# Side-chain changes in a nanobody directed at a peptidase inhibitor of family I36

The target was a family I36 peptidase inhibitor from Actinoplanes campanulatus, possibly a single domain of the full protein. The site lay mainly on its β-strands and extended into adjoining loops. The binder was a nanobody of 122 residues, numbered sequentially here, as is the target.

Target sequence: MAAVVGVSSPAFAIHQPDPFSCSWNRTFGSGDFLWLKILQTNPSAPWTPLCFVDAGSAWDLNVRSVVGLHTGNNAGIIGSDTVLWAFPKWHDDFTNYGTVRHLTIYS

Starting nanobody: QVQLVESGGGSVQAGGSLRLSCAASGSILSFSFMGWYRQAPGKQRELVAAIAIDGYRLYADFVKGRFTISRDNAKNTVYLQMNSLKPEDTAVYYCKAVSEFGPIQSDEYSYWGQGTQVTVSS

A model of the two together, with the target as the first chain:
Amino acid sequence: MAAVVGVSSPAFAIHQPDPFSCSWNRTFGSGDFLWLKILQTNPSAPWTPLCFVDAGSAWDLNVRSVVGLHTGNNAGIIGSDTVLWAFPKWHDDFTNYGTVRHLTIYS
Amino acid sequence: QVQLVESGGGSVQAGGSLRLSCAASGSILSFSFMGWYRQAPGKQRELVAAIAIDGYRLYADFVKGRFTISRDNAKNTVYLQMNSLKPEDTAVYYCKAVSEFGPIQSDEYSYWGQGTQVTVSS
């Protein structure tokens, strides 16, 4: 059984779906995945999603340049070097989170 | 409804240690966050440390590894172990607890303690 307490996430806890599933969920699907909005330098795509699914905790994230959050059908906790916040389901924002270090999605 | 009771403040010489405690009581038994702010005379209240219900910790830069926050979820209690105290740590320390969700930590669904004085002499 993978440890829950912070050194590494279990293989079947919170994880990142493949980029096609992420893009489909955002563009044509229900939008029920959580995604971080990653700042891009490309003018025609100012940000891109990085999706997360399933309940669990990711303790050792190093996701830089996070400028927003879409939570979909997920509630939980997001933590960065400067932000600690309990997010509700179906929240969408353009808040500068900076480098995201921690993400929990509740069951 | 919710009462936060702080303890452990007092006077200490520079280089010393103090342990602050804050116990929550009342109708709410689960808090997304608990943490500590401080306010010195003539200064704005500033975050010292916060800890989420899942154990993730956030520290202000000025802590520099000198303080450690922890919580006991069963007791709805947060602790701040303050080591290597300096005179500039002199302030009233306030416990804060947040019981709900929101996109930015808001004043809604948040609760404050009365404050406890910490005085660090040279």

Initially, the nanobody's CDR1 and CDR3 loops met the target from Leu84 to Pro88, while CDR2 reached a patch that included target Trp59, Ile77 and His102. All structures and outcomes were computed, and none was measured in an assay. Each variant was built on and compared with the reference, meaning the best design up to that point.

## 1. P103R

Pro103, in the binder's CDR3, rested against target Trp85. P103R was predicted to strengthen binding greatly, and the variant became the reference. Arginine kept the Trp85 contact and added a salt bridge to target Asp93, while binder Ile104 came against target Leu84. The long, cationic side chain probably helped by reaching a charge that proline could not.

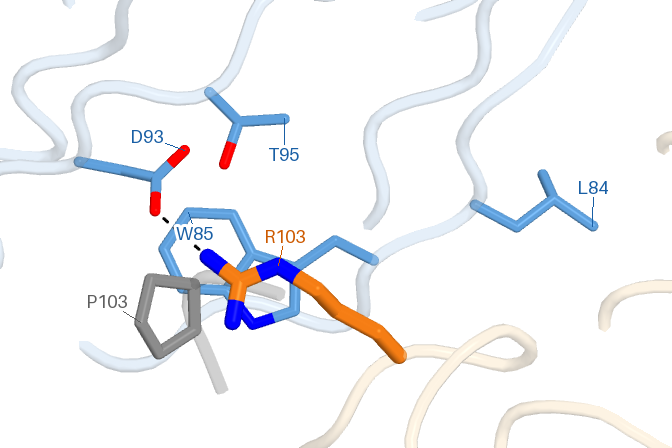
P103R with target Leu84, Trp85, Asp93 and Thr95, showing the old side chain in gray, the new in orange and target residues in blue. The close-ups each come from a single predicted structure, whose polar contacts are dashed; the text goes by what most predictions agree on, which may be fewer bonds.

## 2. A52G

Ala52, in CDR2, lay against target Ile77. With A52G applied, predicted binding fell sharply, and alanine was retained. Glycine scarcely reached Ile77, and binder Tyr56 lost its hydrogen bond to the backbone of target Ser80. The methyl group may both fill a small hydrophobic space and steady the loop.

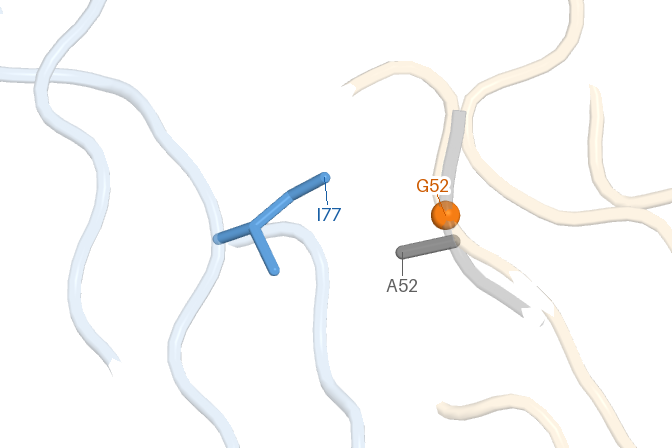
A52G beside target Ile77.

## 3. I104F

Ile104, in CDR3, touched target Leu84 and shared a backbone hydrogen bond with it. I104F yielded a binder expected to grip the target more firmly, and it became the reference. Phenylalanine made the same contacts, so these did not explain the gain, although its broad ring may have fitted the surface better.

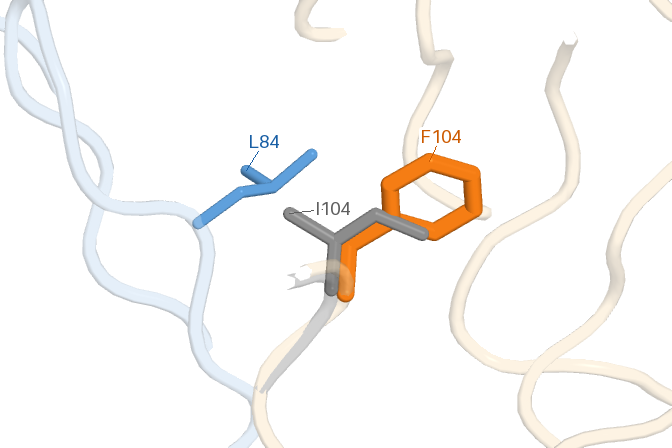
I104F beside target Leu84.

## 4. R103K

Binder Arg103 lay along target Trp85 and paired with Asp93. In silico, R103K left affinity about the same, and the reference was kept. Lysine preserved both interactions, touched target Val83 and hydrogen-bonded to Thr95. Either long, positive side chain apparently met the needs of this position.

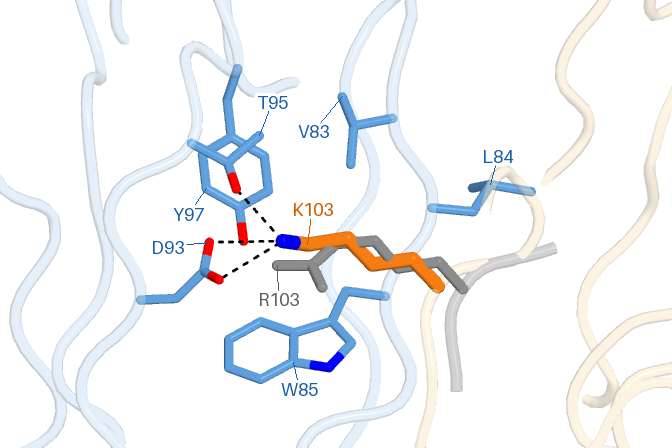
R103K among target Val83, Trp85, Asp93 and Thr95.

## 5. D54S

Asp54, in CDR2, formed hydrogen bonds with target His102 and Thr104. D54S made for a much worse predicted binder and was discarded. The variant could not be placed on the target with confidence. Serine, shorter and uncharged, probably could not replace the carboxylate between these polar partners.

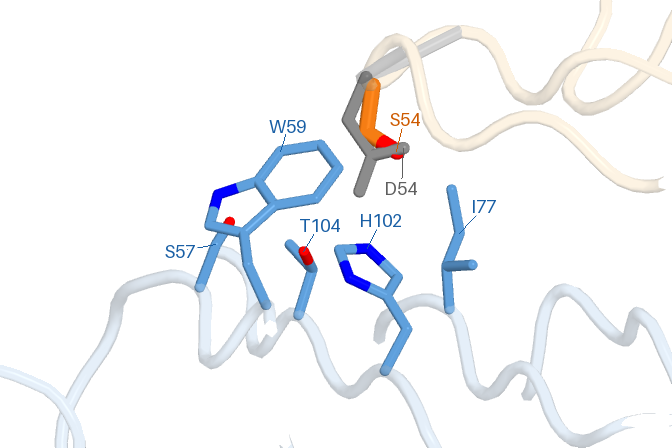
D54S laid onto the reference pose, near target Trp59, Ile77, His102 and Thr104.

## 6. F104V

Binder Phe104 met target Leu84 through both side chain and backbone. Under F104V the modelled interface became much weaker, so phenylalanine stayed. Valine kept both interactions, but binder Phe33 lost contact with target Ile77, Trp85 and Ala86. The smaller, branched residue may have altered how the neighbouring loops sat.

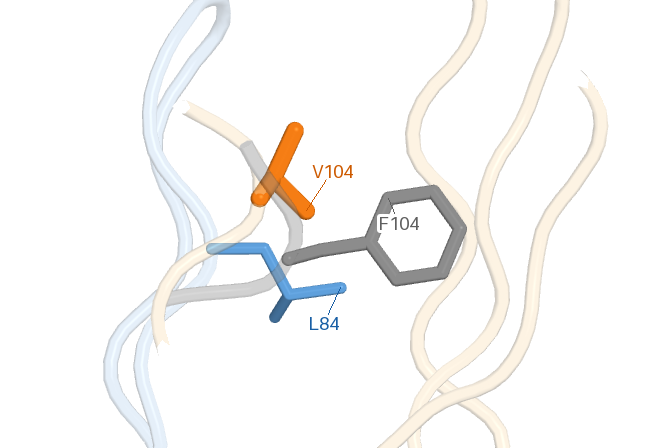
F104V beside target Leu84.

## 7. F101Y

Phe101, in CDR3, covered target Ala75, Ala86, Phe87 and Pro88. F101Y left predicted binding essentially as it was and was not adopted. Tyrosine retained all but the Ala75 contact. The ring presumably did the work on this nonpolar patch, as the hydroxyl found no partner.

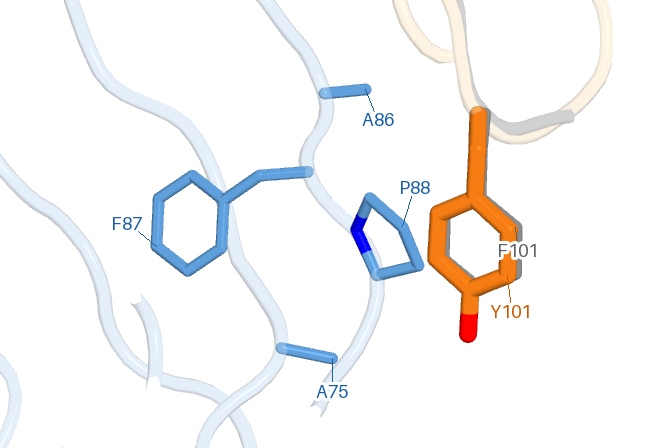
F101Y against target Ala75, Ala86, Phe87 and Pro88.

## 8. Q105R

Gln105, in CDR3, hydrogen-bonded to the backbone of target Thr82. When Q105R was applied, computed binding went down, and glutamine was retained. Arginine kept that bond, but binder Tyr56 lost contact with target Arg101, and binder Leu58 with target Asp81. The bulkier side chain may have nudged CDR2 out of position.

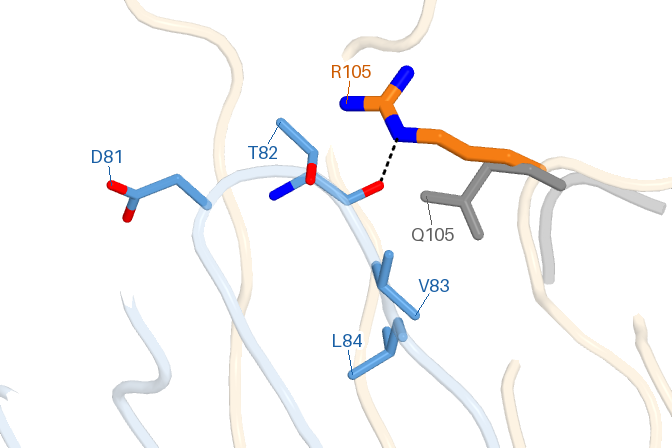
Q105R beside target Asp81, Thr82, Val83 and Leu84.

## 9. L58M

Leu58, in the CDR2 region, touched target Asp81 and Leu84. L58M yielded a binder predicted to hold the target about as firmly, and the reference stood. Methionine lay along target Thr82, Val83 and Leu84 instead, suggesting that this position tolerated hydrophobic side chains of different shapes.

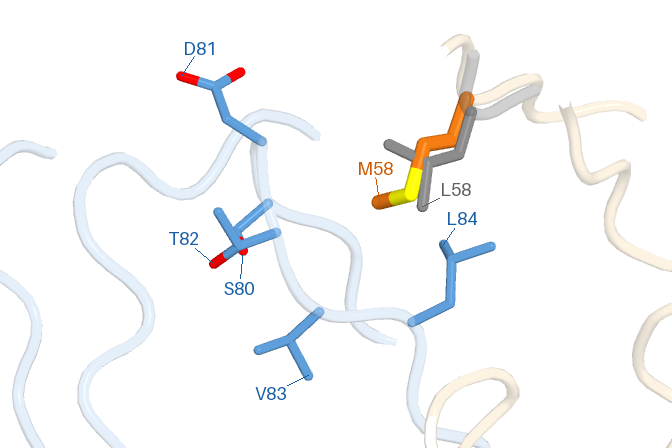
L58M beside the target segment from Ser80 to Leu84.

## 10. Y56L and R103L

Tyr56, in CDR2, contacted target Trp59, Gly79, Leu84, Arg101 and His102, while binder Arg103 engaged Trp85 and Asp93. Together, Y56L and R103L lowered predicted affinity severely, and neither was kept. No reliable pose emerged. An aromatic ring and a salt bridge had been removed at once, so this variant could not apportion the loss.

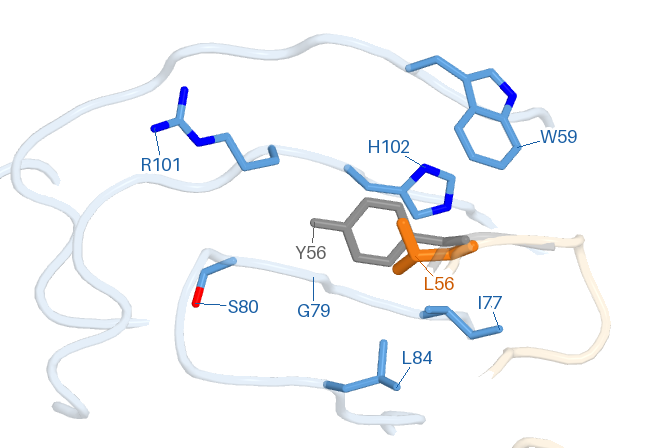
Y56L among target Trp59, Gly79, Leu84, Arg101 and His102.

## 11. I53L and F101L

Ile53, in CDR2, only grazed target Ile77 and Tyr106, whereas binder Phe101 spanned Ala75 and Ala86 to Pro88. I53L with F101L made for a worse binder in the prediction, and both were dropped. Leu53 remained marginal, and Leu101 reached only target Pro88. Reduced coverage of that patch was a plausible cause, but neither change was tested alone.

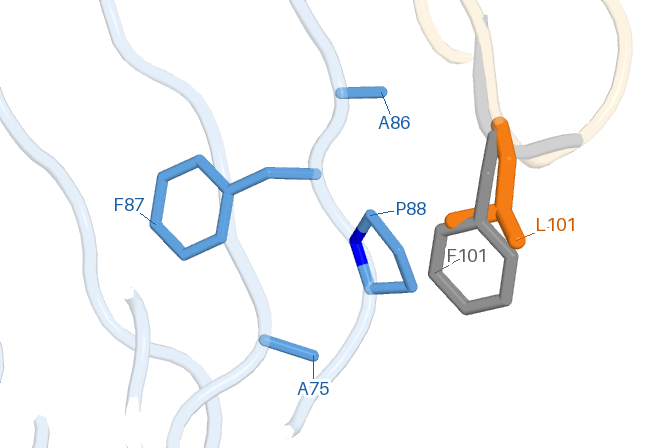
F101L near target Ala75, Ala86, Phe87 and Pro88.

## 12. R103L

Binder Arg103, the partner of target Trp85 and Asp93, was next changed on its own. Under R103L the predicted interface became far weaker, and arginine stayed. Leucine still touched Trp85 but could form no salt bridge, and the side chain of binder Phe104 left target Leu84. With proline also poor and lysine equivalent to arginine, positive charge appeared to be the important feature.

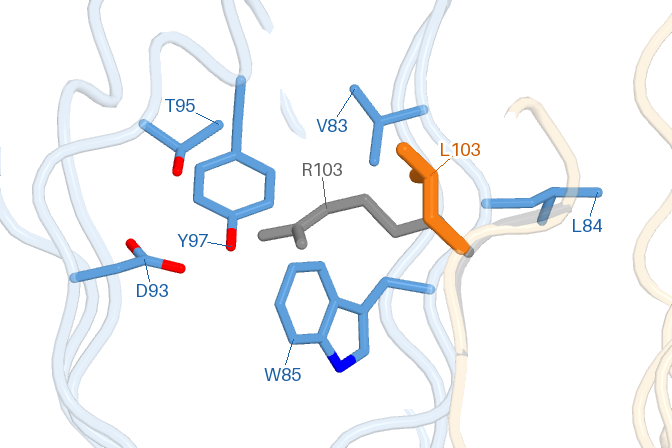
R103L near target Trp85, Asp93 and Thr95.

## 13. Q105I

Binder Gln105 offered its amide to the backbone of target Thr82. Q105I weakened predicted binding and was set aside. Isoleucine, whose side chain cannot hydrogen-bond, made no consistent contact with the target. Since arginine had kept the bond and also fared worse, glutamine probably suited the position in both polarity and size.

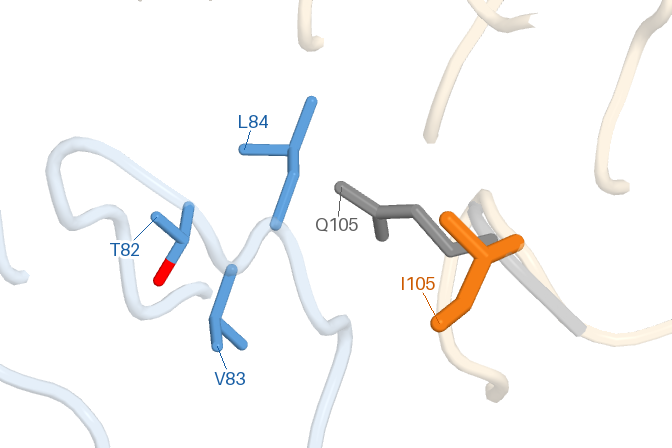
Q105I near target Thr82, Val83 and Leu84.

## 14. D54L

Binder Asp54 linked target His102 and Thr104 through hydrogen bonds. With D54L applied, expected binding dropped steeply, and aspartate was retained. As with serine, the placement of the binder became uncertain. Leucine resembles aspartate in shape but is nonpolar, which reinforced the inference that the carboxylate itself mattered.

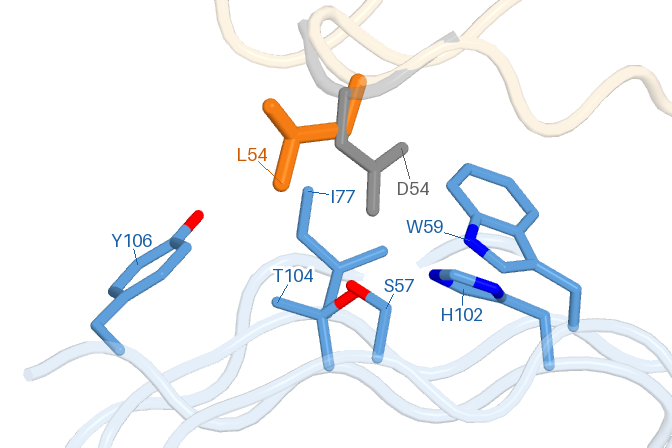
D54L near target Trp59, Ile77, His102 and Thr104.

## 15. G102E

Gly102, in CDR3, shared a backbone hydrogen bond with target Ala86. G102E yielded a binder predicted to grip far less firmly, so glycine stayed. The bond survived, but binder Leu58 lost contact with target Asp81 and Leu84, and binder Tyr56 with target Arg101. A side chain here may have crowded the interface or strained a loop conformation accessible to glycine.

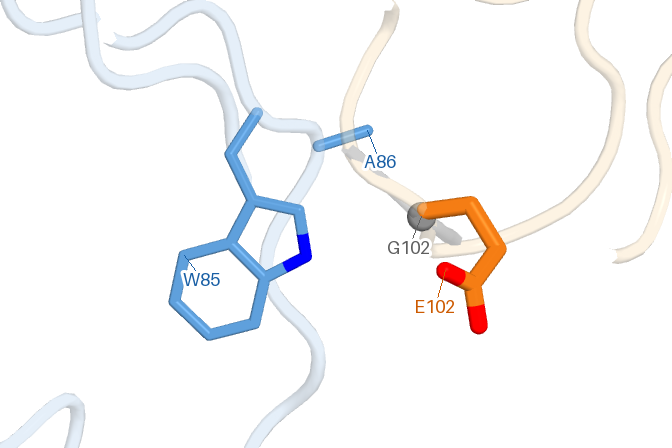
G102E beside target Trp85 and Ala86.

## 16. F104E

Binder Phe104 lay against target Leu84, with their backbones hydrogen-bonded. In silico, F104E lowered affinity, and the reference was unchanged. Glutamate kept the backbone pairing, added a hydrogen bond to the Leu84 backbone and touched target Val83, but binder Phe33 lost target Ile77 and Trp85. The penalty was smaller than for valine, so hydrophobicity alone could not explain the preference. The large ring may have supported the packing of Phe33, which suffered in both variants.

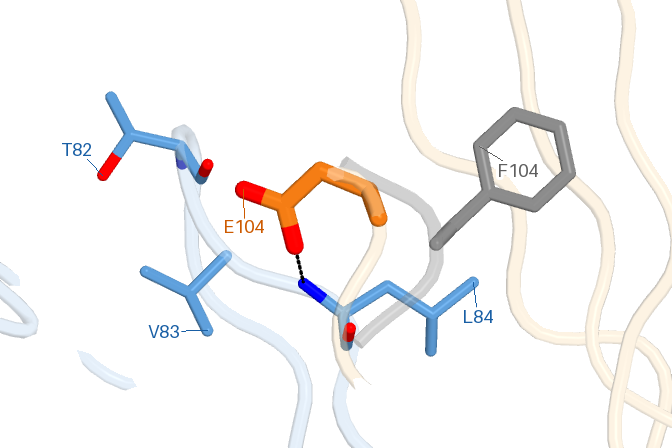
F104E beside target Thr82, Val83 and Leu84.

## 17. F33L and R103K

Phe33, in CDR1, contacted target Ile77, Leu84, Trp85 and Ala86, while binder Arg103 engaged Trp85 and Asp93. F33L with R103K made for a better predicted binder, which became the reference. Leu33 touched only Leu84 and Ala86, and Lys103 kept arginine's interactions while hydrogen-bonding to target Thr95. Binder Ala52 gained contact with target Leu84 and binder Asp54 with Ile77, although binder Leu58 and the Phe104 side chain left Leu84.

Because R103K alone had been neutral, the gain probably came from F33L or from the combination. The smaller leucine may have let CDR2 settle closer.

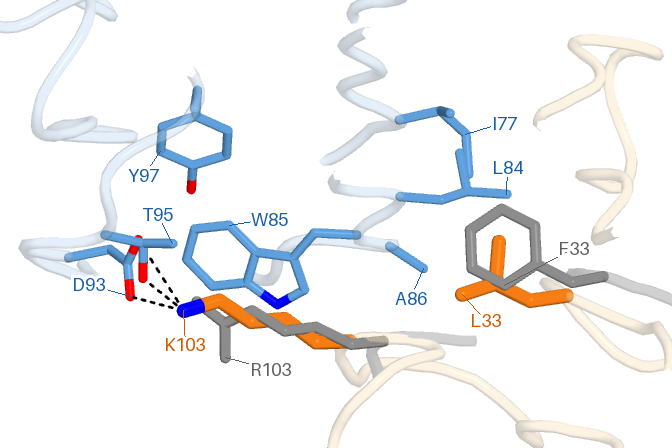
F33L and R103K with target Ile77, Leu84, Trp85, Ala86, Asp93 and Thr95.

## 18. Y56N

Binder Tyr56 contacted target Trp59, Gly79, Leu84, Arg101 and His102 and hydrogen-bonded to the Ser80 backbone. Under Y56N the computed interface became much weaker, and tyrosine was retained. Asparagine formed a hydrogen bond with His102 but no longer reached Gly79, Ser80 or Arg101, and binder Lys103 lost its links to target Asp93 and Thr95. The long aromatic side chain probably helped to orient the whole binder.

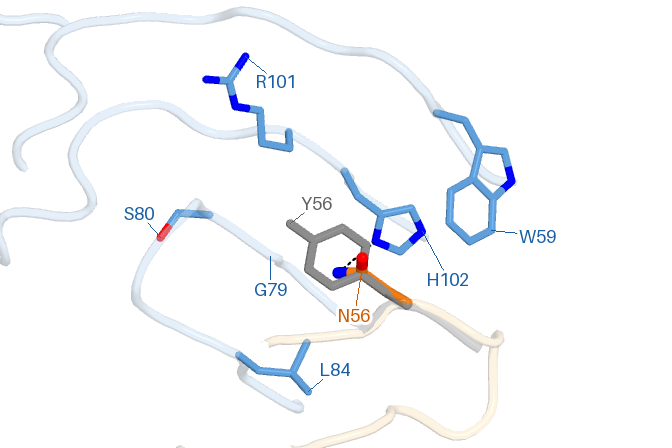
Y56N among target Trp59, Gly79, Ser80, Arg101 and His102.

## The final design and the preferences of the target

The best design was variant 17, which carried F33L, P103K and I104F relative to the start. It had a confidently modelled interface and was predicted to bind far better than the starting nanobody.

Final nanobody: QVQLVESGGGSVQAGGSLRLSCAASGSILSFSLMGWYRQAPGKQRELVAAIAIDGYRLYADFVKGRFTISRDNAKNTVYLQMNSLKPEDTAVYYCKAVSEFGKFQSDEYSYWGQGTQVTVSS

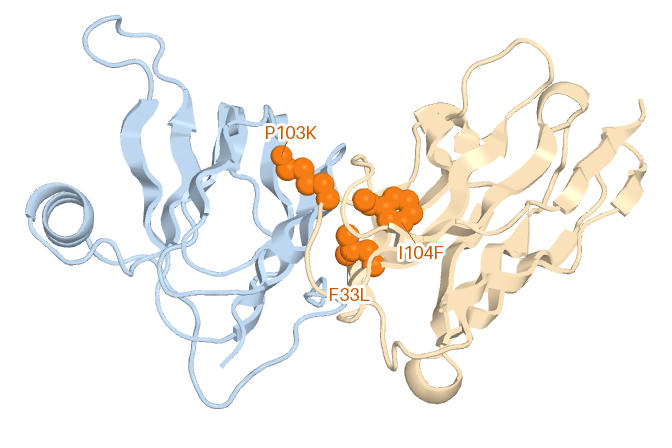
The final complex, with the target in pale blue, the binder in pale orange and the side chains that differ from the start as orange spheres.

The predictions favored a CDR3 that paired with the backbone of target Leu84 and Ala86 and presented a long, positive side chain at binder position 103, lying along target Trp85 to reach Asp93. Around it they favored an aromatic ring at 101 for the patch near target Pro88, glycine at 102, phenylalanine at 104 and glutamine at 105. In CDR2 they favored Asp54 for hydrogen bonding to target His102 and Thr104, Tyr56 for the surface around Trp59 and Arg101, and the methyl group of Ala52 against Ile77. Leucine and methionine served equally at binder position 58, and leucine was preferred at 33, at least alongside Lys103.

The changes to avoid, according to the predictions, were those that removed the charge at binder position 54 or 103, shrank the side chain at 52, 56 or 104, or put glutamate in place of Gly102. Replacing Gln105 with arginine or isoleucine carried a smaller penalty. Keeping a residue's own contacts was not sufficient, since several poorer variants did so while loosening contacts in a neighbouring loop.